# Minibinder edits against ChpC

The site on the chemosensory pili system protein ChpC posed a mixed chemical problem. Leucine, isoleucine, valine and methionine side chains offered a nonpolar surface to cover, but among them lay amides, charges and backbone groups, which are costly to shield from water without a partner. All structures and binding outcomes described here were predicted by computer, and none came from an experiment.

Target sequence, possibly a single domain: MKENSQSLSCVMVPVCDRQLLLPNVSIAEVVDFSSTDAGANTPEWLVGFLDWRGLTLPVISYDAANGGSLTVPGDNRGRIIVLNTIGPAHQQAPFMALIIQGIPSQARLEEDQIRQLDGEAGPADLMQVEVDGETAWIPNLEYLESLALNAKP

Starting binder, 73 residues: MSRRALLFFMAVAYVRAVFGQIANQAREEPGYTVTVDVVERRRGRTTTVRLTLRITDPDGRETVRVRVFTHRD

Backbone model:
């Protein structure tokens, strides 16, 4: 798929007060949020750990990692999204998990439907974009993966 | 960033995600070894990103998939 630059299948992933734009193939699975424990004296961005397909995955809050506050669904109605990692430590950590505020929705990226916006990027952001009239953020997945790699039960 | 530069960036991110997905699917099979490499080079106004997926099966046979993206500012 070297030259299919005209159309990319993506998803819009709800987090606190914004949506993240990700390629659809980044998603390994979306599961219901269940109680997790991060332990004492852990960073705010570490929500807890998820047992998933025989792995123990750290669950990261994009919002907290980006300088905001952790938002945990009050009645366990949030979701956890498990992503295939793309960063330099992929062999060591093939998956990571983020807490999300709802179900991802589909978005198709075509050249005339996307433009860069001037939002001020936090540490977990690459850039703000508008996709077919909706605002989203492209997350810095390598940064988030680096946090996940250093998180231990 | 121009729309073309943005699409170049997104296409690279998309293929990185595809390679990560394929690598993780291959790891479900015993005896497979998978690596993903990403190399970015900038020469003047031109940026080139080369993504390489290497899969080695249990018999030691290697399959290599390469994607190269080039963008000029």
């Amino acid at each position: 798929m070297k030259e299919n630059s005209q159309s990319l299948s993506c998803v819009m992933v709800p987090v606190c007060d914004r949506q993240l734009l990700l390629p659809n193939v980044s998603i390994a699975e979306v599961v219901d949020f269940s109680s997790t424990d991060a332990g004492a004296n852990t960073p705010e961005w570490l929500v807890g750990f998820l047992d998933w397909r025989g792995l123990t995955l750290p669950v990261i809050s994009y919002d907290a990692a980006n300088g905001g506050s952790l938002t945990v669904p009050g009645d366990n109605r949030g979701r956890i999204i498990v992503l295939n990692t793309i960063g330099p430590a992929h062999q060591q950590a093939p998956f990571m998990a983020l807490i999300i505020q709802g179900i991802p929705s589909q978005a198709r990226l075509e050249e005339d439907q996307i433009r860069q916006l001037d939002g001020e990027a936090g540490p977990a952001d690459l850039m703000q974009v508008e996709v077919d009239g909706e605002t989203a953020w492209i997350p810095n997945l390598e940064y988030l993966e680096s946090l996940a790699l250093n998180a231990k039960p | 960033m121009s729309r073309r530069a943005l699409l170049f960036f997104m296409a690279v991110a998309y293929v990185r995600a595809v390679f990560g997905q394929i690598a993780n699917q291959a790891r479900e099979e015993p005896g497979y070894t998978v690596t993903v490499d990403v190399v970015e080079r900038r020469r003047g106004r031109t940026t080139t990103v080369r993504l390489t997926l290497r899969i080695t099966d249990p018999d030691g046979r290697e399959t290599v998939r390469v994607r190269v993206f080039t963008h000029r500012d």

The binder met the target mainly through its first helix. Each mutant was made from the running best, initially the starting binder, and compared with it.

## L7->E

The edit L7->E, early in the binder's first helix, was predicted to be severely damaging. Leucine had rested against target E111, whereas the mutant could not be placed reliably on the target. Putting one carboxylate beside another probably caused repulsion, besides removing nonpolar surface.

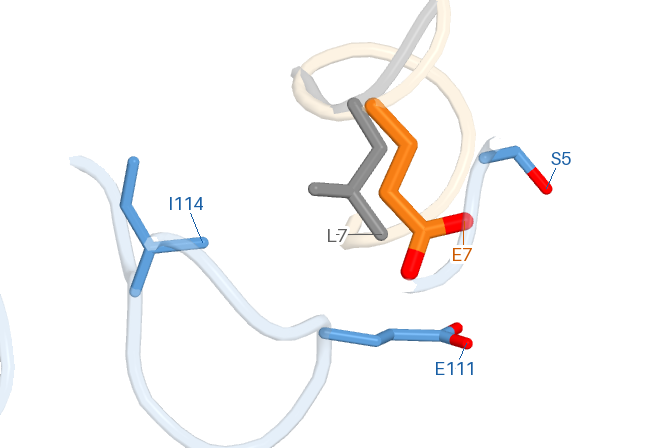
L7->E is laid onto the earlier design's pose, with the old side chain gray, the new one orange, and target S5, E111 and I114 blue. Throughout, dashed lines are the polar contacts of just the one model drawn; the description keeps to bonds found in a majority of the models.

## F9->S

With F9->S in the same helix, the modelled interaction got much weaker. The phenyl ring had covered target L126, M127 and I138, a nonpolar patch on the strands. The mutant's binding position was uncertain, but a small, polar serine would presumably leave that patch largely bare.

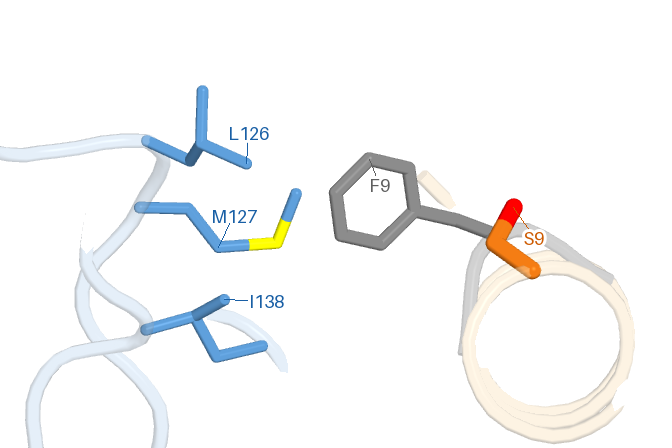
F9->S is shown with target L126, M127 and I138.

## N24->F

Late in the binder's helix, N24->F was predicted to be damaging. Asparagine had hydrogen-bonded to target N84 and the backbone of P94 while lying against P94 and F95. No dependable complex emerged for the mutant, plausibly because a phenyl ring could not replace the amide's hydrogen bonds.

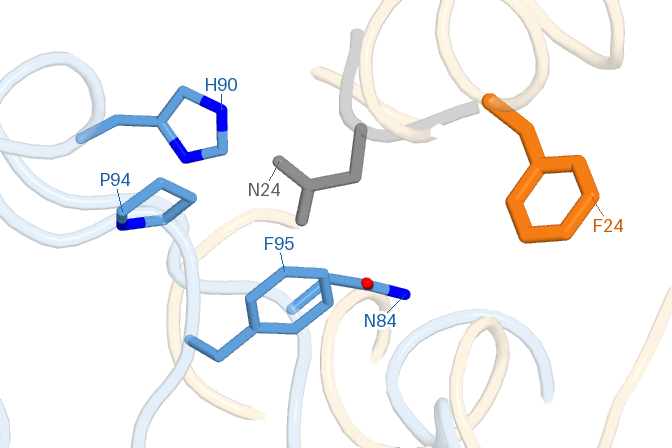
N24->F is overlaid on the earlier pose beside target N84, H90, P94 and F95.

## A17->W

The mid-helix edit A17->W greatly weakened the modelled interaction. Alanine had nestled against target P23, V25 and S26, and with tryptophan the binder's placement became unclear. A space suited to a methyl group probably had no room for an indole.

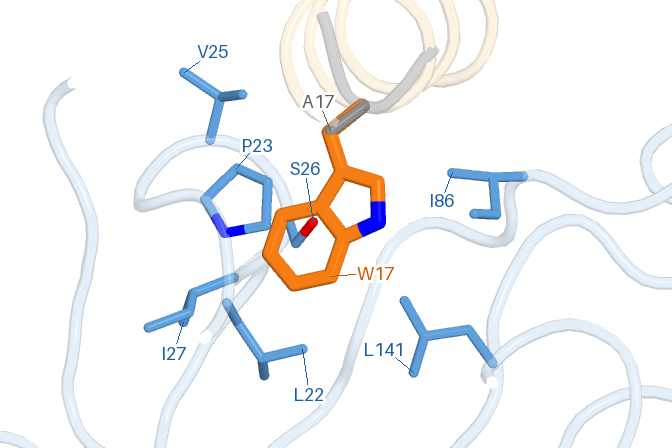
A17->W is superimposed on the earlier pose among target residues including P23, V25, S26 and I86.

## F69->L

F69->L, in the binder's third strand, was predicted to be highly advantageous, and this mutant became the running best. Neither side chain touched the target consistently. Elsewhere, binder R3, R4 and L7 gained contact with target R115, E111 and L8, respectively. Binder M1 and F9 lost their respective contacts with target M127 and L126, and binder R27 lost its hydrogen bond to target H90. These shifts did not clearly explain the gain, though leucine may have changed how the fold supported the helix.

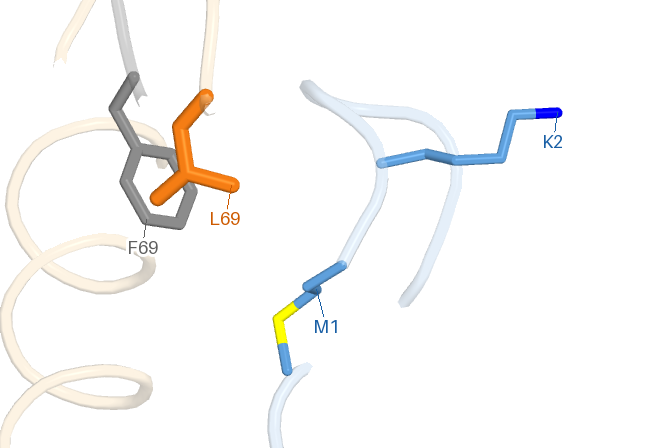
F69->L appears with the target's M1 and K2.

## G20->N

The modelled interaction became far weaker with the helix edit G20->N. Glycine had only grazed target N84, T85 and H90, while asparagine hydrogen-bonded to the T85 backbone and leaned on I86 and H90. Binder R27 regained its bond to target H90, but binder Q21 lost contact with target V25, and binder A23 with target H90. Those losses, or the cost of partly burying an amide, may have outweighed the new bonds.

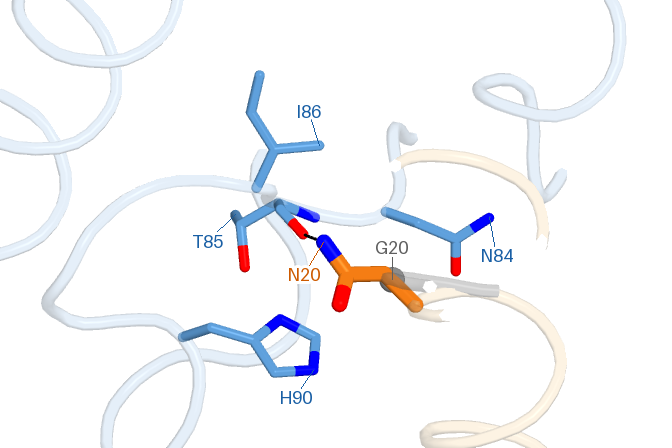
G20->N is drawn beside target N84, T85, I86 and H90.

## Y14->Q

Y14->Q, near the middle of the helix, was predicted to be very damaging. Tyrosine had spread across target L8, S9, P23 and V25 and hydrogen-bonded to the target's N24. Glutamine merely brushed that patch and made no such bond. Binder A17 gained contact with target V25, while the binder's N24 lost a hydrogen bond to target H90. The site seemed to need the ring's breadth and the hydroxyl's reach.

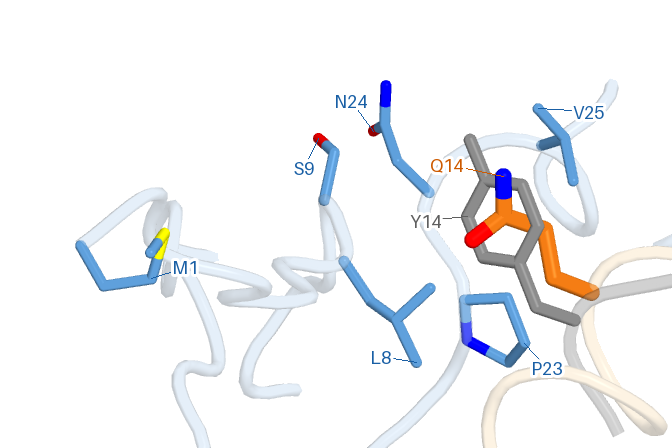
Y14->Q is shown with target residues including L8, S9, P23, N24 and V25.

## N24->R

The binder edit N24->R left the modelled interaction much weaker. In the running best, asparagine had hydrogen-bonded to target N84, H90 and the P94 backbone and touched P94 and F95. Arginine kept only the F95 contact. Binder Y14 also lost its links to target S9 and N24, and binder Q21 its contact with target V25, although binder R3, A17 and R27 gained contacts. Together with the phenylalanine mutant, this suggested that a short amide fitted these polar partners better than a large side chain.

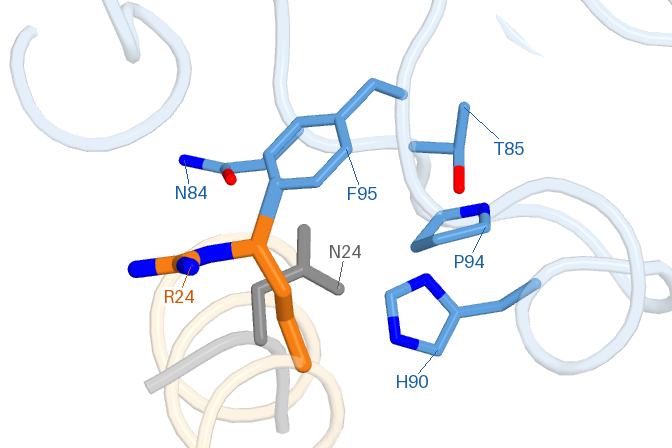
N24->R is pictured among target N84, T85, H90, P94 and F95.

## R3->Y

At the start of the helix, R3->Y was predicted to be strongly damaging. Arginine had hydrogen-bonded to the backbone of target D112 and lain along target R115 despite their like charges. The mutant had no well-defined binding arrangement, so the cause remained uncertain, but a rigid, bulky ring may have fitted poorly here.

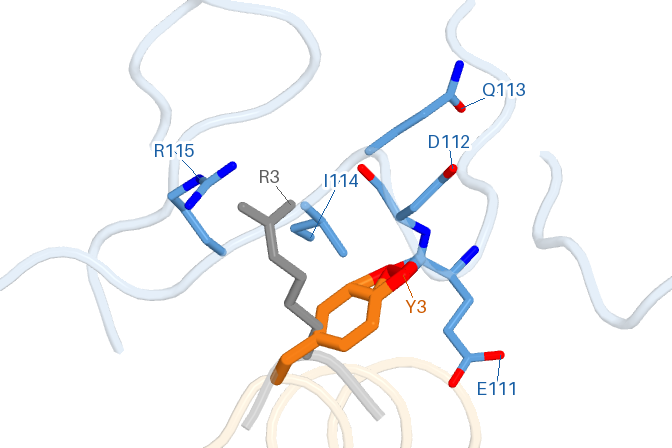
R3->Y is shown along the target stretch from E111 to R115.

## V18->M

With the helix edit V18->M, the modelled interaction got stronger, and methionine was carried forward. Valine had sat against target V25, which methionine only skimmed. Binder A17 gained contact with that same valine, while binder Y14 lost contact with target S9. The contacts offered no clear explanation, although methionine generally suits a helix better than beta-branched valine does.

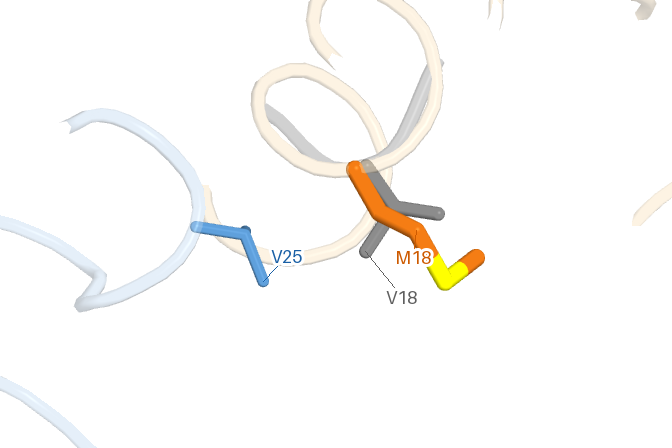
V18->M is drawn next to target V25.

## G20->Y

G20->Y was predicted to be advantageous and joined the running best. Where glycine had scarcely reached the target, tyrosine lay against its T85, I86 and H90. Binder Q21 and R27 gained hydrogen bonds to the target's V25 backbone and H90, respectively, and binder Y14 regained target S9. Binder A17 lost contact with target V25 and S26, and binder A23 with target H90. Since asparagine had also reached I86 and H90, the benefit probably depended on a broad aromatic face and not simply on filling the gap.

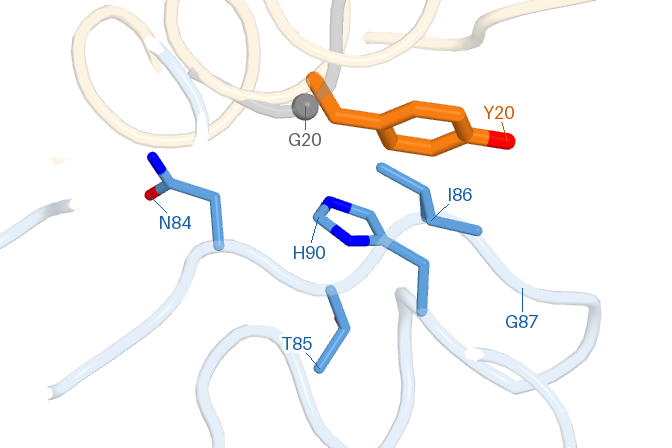
G20->Y appears with target N84, T85, I86, G87 and H90.

## R3->P

R3->P was predicted to be tolerated, and the running best stayed as it was. Proline gave up arginine's contacts with target D112 and R115 and only lightly touched target E111 and I114. Those arginine contacts apparently added little overall, and proline is usually easier to accommodate in a helix's first turn than in its middle.

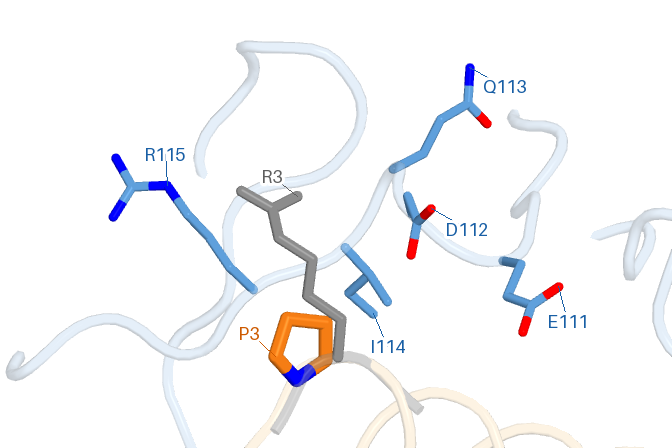
R3->P is pictured beside target E111 through R115.

## R16->K

The modelled interaction was about as strong with the helix edit R16->K, which was not kept. Lysine preserved the salt bridge to target E142 and the packing against I86, but lost the hydrogen bond to the I86 backbone. Binder Y20 also lost contact with target T85. A positive charge on a long side chain seemed sufficient.

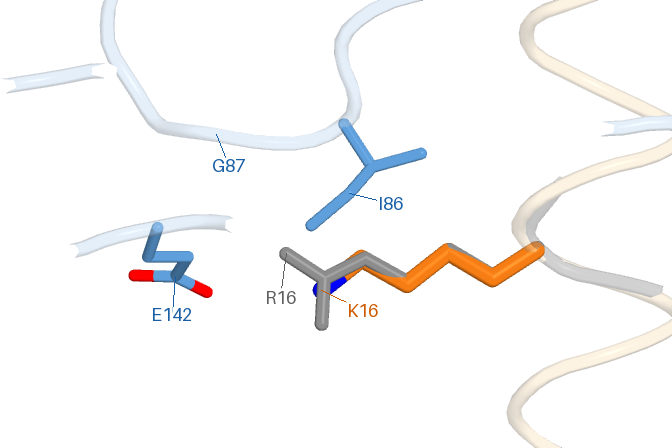
R16->K is shown with target I86, G87 and E142.

## A11->S

A11->S made little difference to the modelled interaction, so alanine remained. From its place in the helix, alanine had rested on target L8, while serine made only glancing contact with target Q6 and L8. This small contact was probably peripheral enough to allow a hydroxyl.

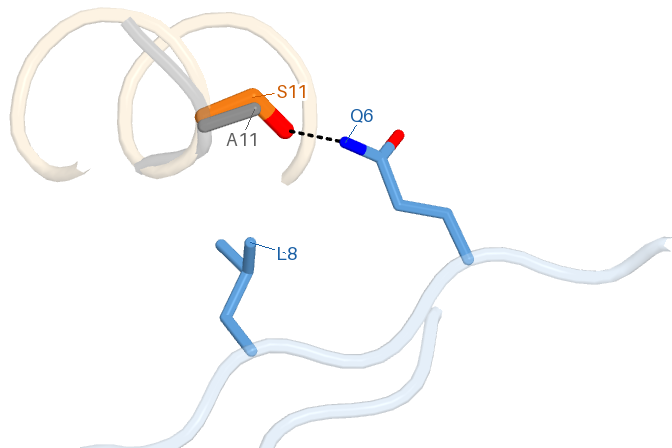
A11->S is drawn near target Q6 and L8.

## T35->S

In the binder's first strand, T35->S was predicted to be tolerated but was not adopted. Threonine and serine alike hardly reached target Q91. The neighbouring binder V34 bonded to that glutamine through its backbone, which presumably did not depend on threonine's methyl group.

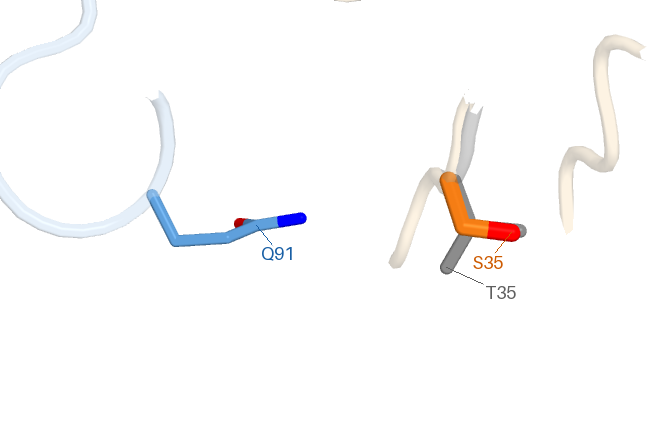
T35->S appears beside target Q91.

## Q21->I

The helix edit Q21->I sharply weakened the modelled interaction. Glutamine had both lain against target V25 and hydrogen-bonded to its backbone, whereas the mutant could not be positioned with any certainty. Isoleucine's side chain could not supply that bond, and its branching near the backbone may also have fitted badly.

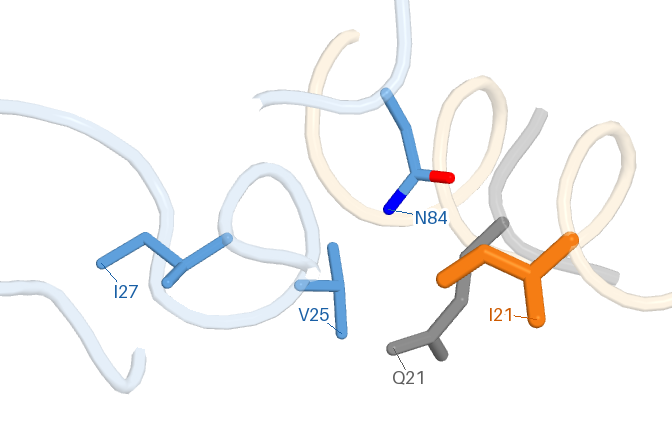
Q21->I is shown with target V25, I27 and N84.

## R3->S

R3->S left the modelled interaction essentially unchanged, and arginine stayed. Serine exchanged the contacts with target D112 and R115 for a hydrogen bond to the backbone of target I114. Like proline, it suggested that tyrosine's predicted penalty had come from the ring and not from the loss of arginine.

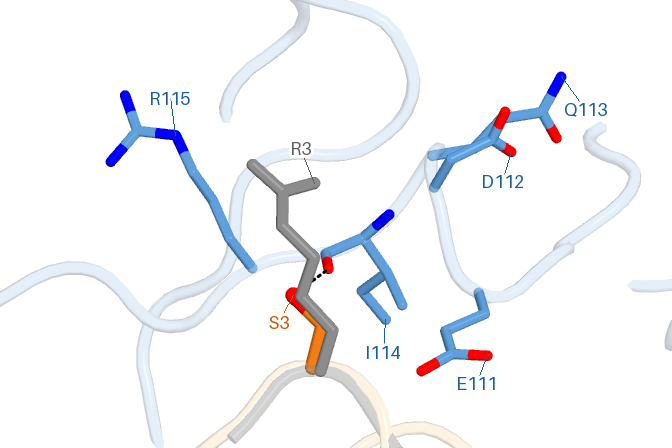
R3->S is drawn alongside target E111 through R115.

## R4->Y

R4->Y, in the first helical turn, was predicted to be tolerated and did not displace the running best. Both side chains only brushed target E111. Binder L7 gained contact with target I114, binder R3 drew away from target R115, and binder A11 lost contact with target L8. Position 4 probably faced enough solvent to accommodate a ring.

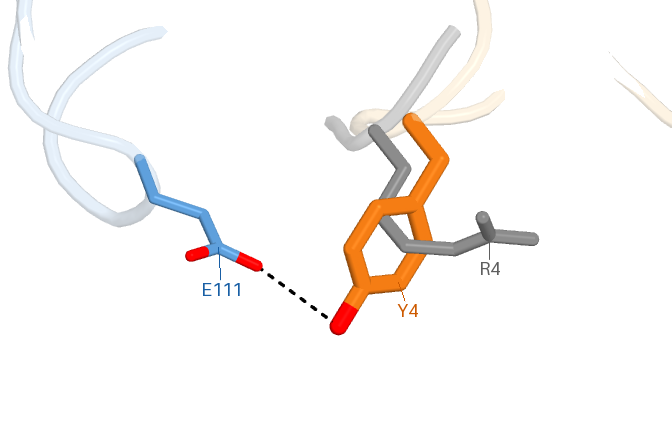
R4->Y is pictured with target E111.

## The design with F69->L, V18->M and G20->Y

The best design overall carried F69->L, V18->M and G20->Y. Its modelled interaction was far stronger than that of the starting binder, and its interface was predicted with confidence.

Final sequence: MSRRALLFFMAVAYVRAMFYQIANQAREEPGYTVTVDVVERRRGRTTTVRLTLRITDPDGRETVRVRVLTHRD

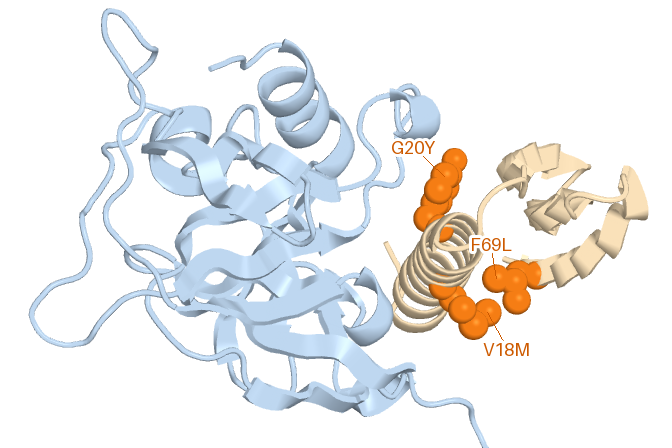
The whole final complex is shown with the target pale blue, the binder pale orange, and side chains that differ from the start as orange spheres.

## What ChpC wanted from a binder

The predictions favored a helix whose early turns presented nonpolar side chains to the target's strands. Binder F9 covered target M127 and I138, and binder L7 lay against target L8 and E111. Binder L6 and M10 extended this surface, though neither was edited. Further along, the favored pattern was tyrosine at binder position 14, a small residue at 17 against target P23, and tyrosine at 20 over target T85, I86 and H90.

At the polar parts of the site, the predictions favored amides at binder positions 21 and 24, able to hydrogen-bond to the target's backbone and, from 24, to target N84. Either arginine or lysine served at binder position 16, opposite target E142. Binder M18 and L69 were preferred despite little direct contact, possibly for their effects on the fold, while positions 3, 4, 11 and 35 allowed some variation.

The predictions argued against an acid at binder position 7, smaller polar residues in place of the rings at 9 and 14, and bulky aromatics at 3 or 17. They also disfavored asparagine at 20, isoleucine at 21, and phenylalanine or arginine at 24.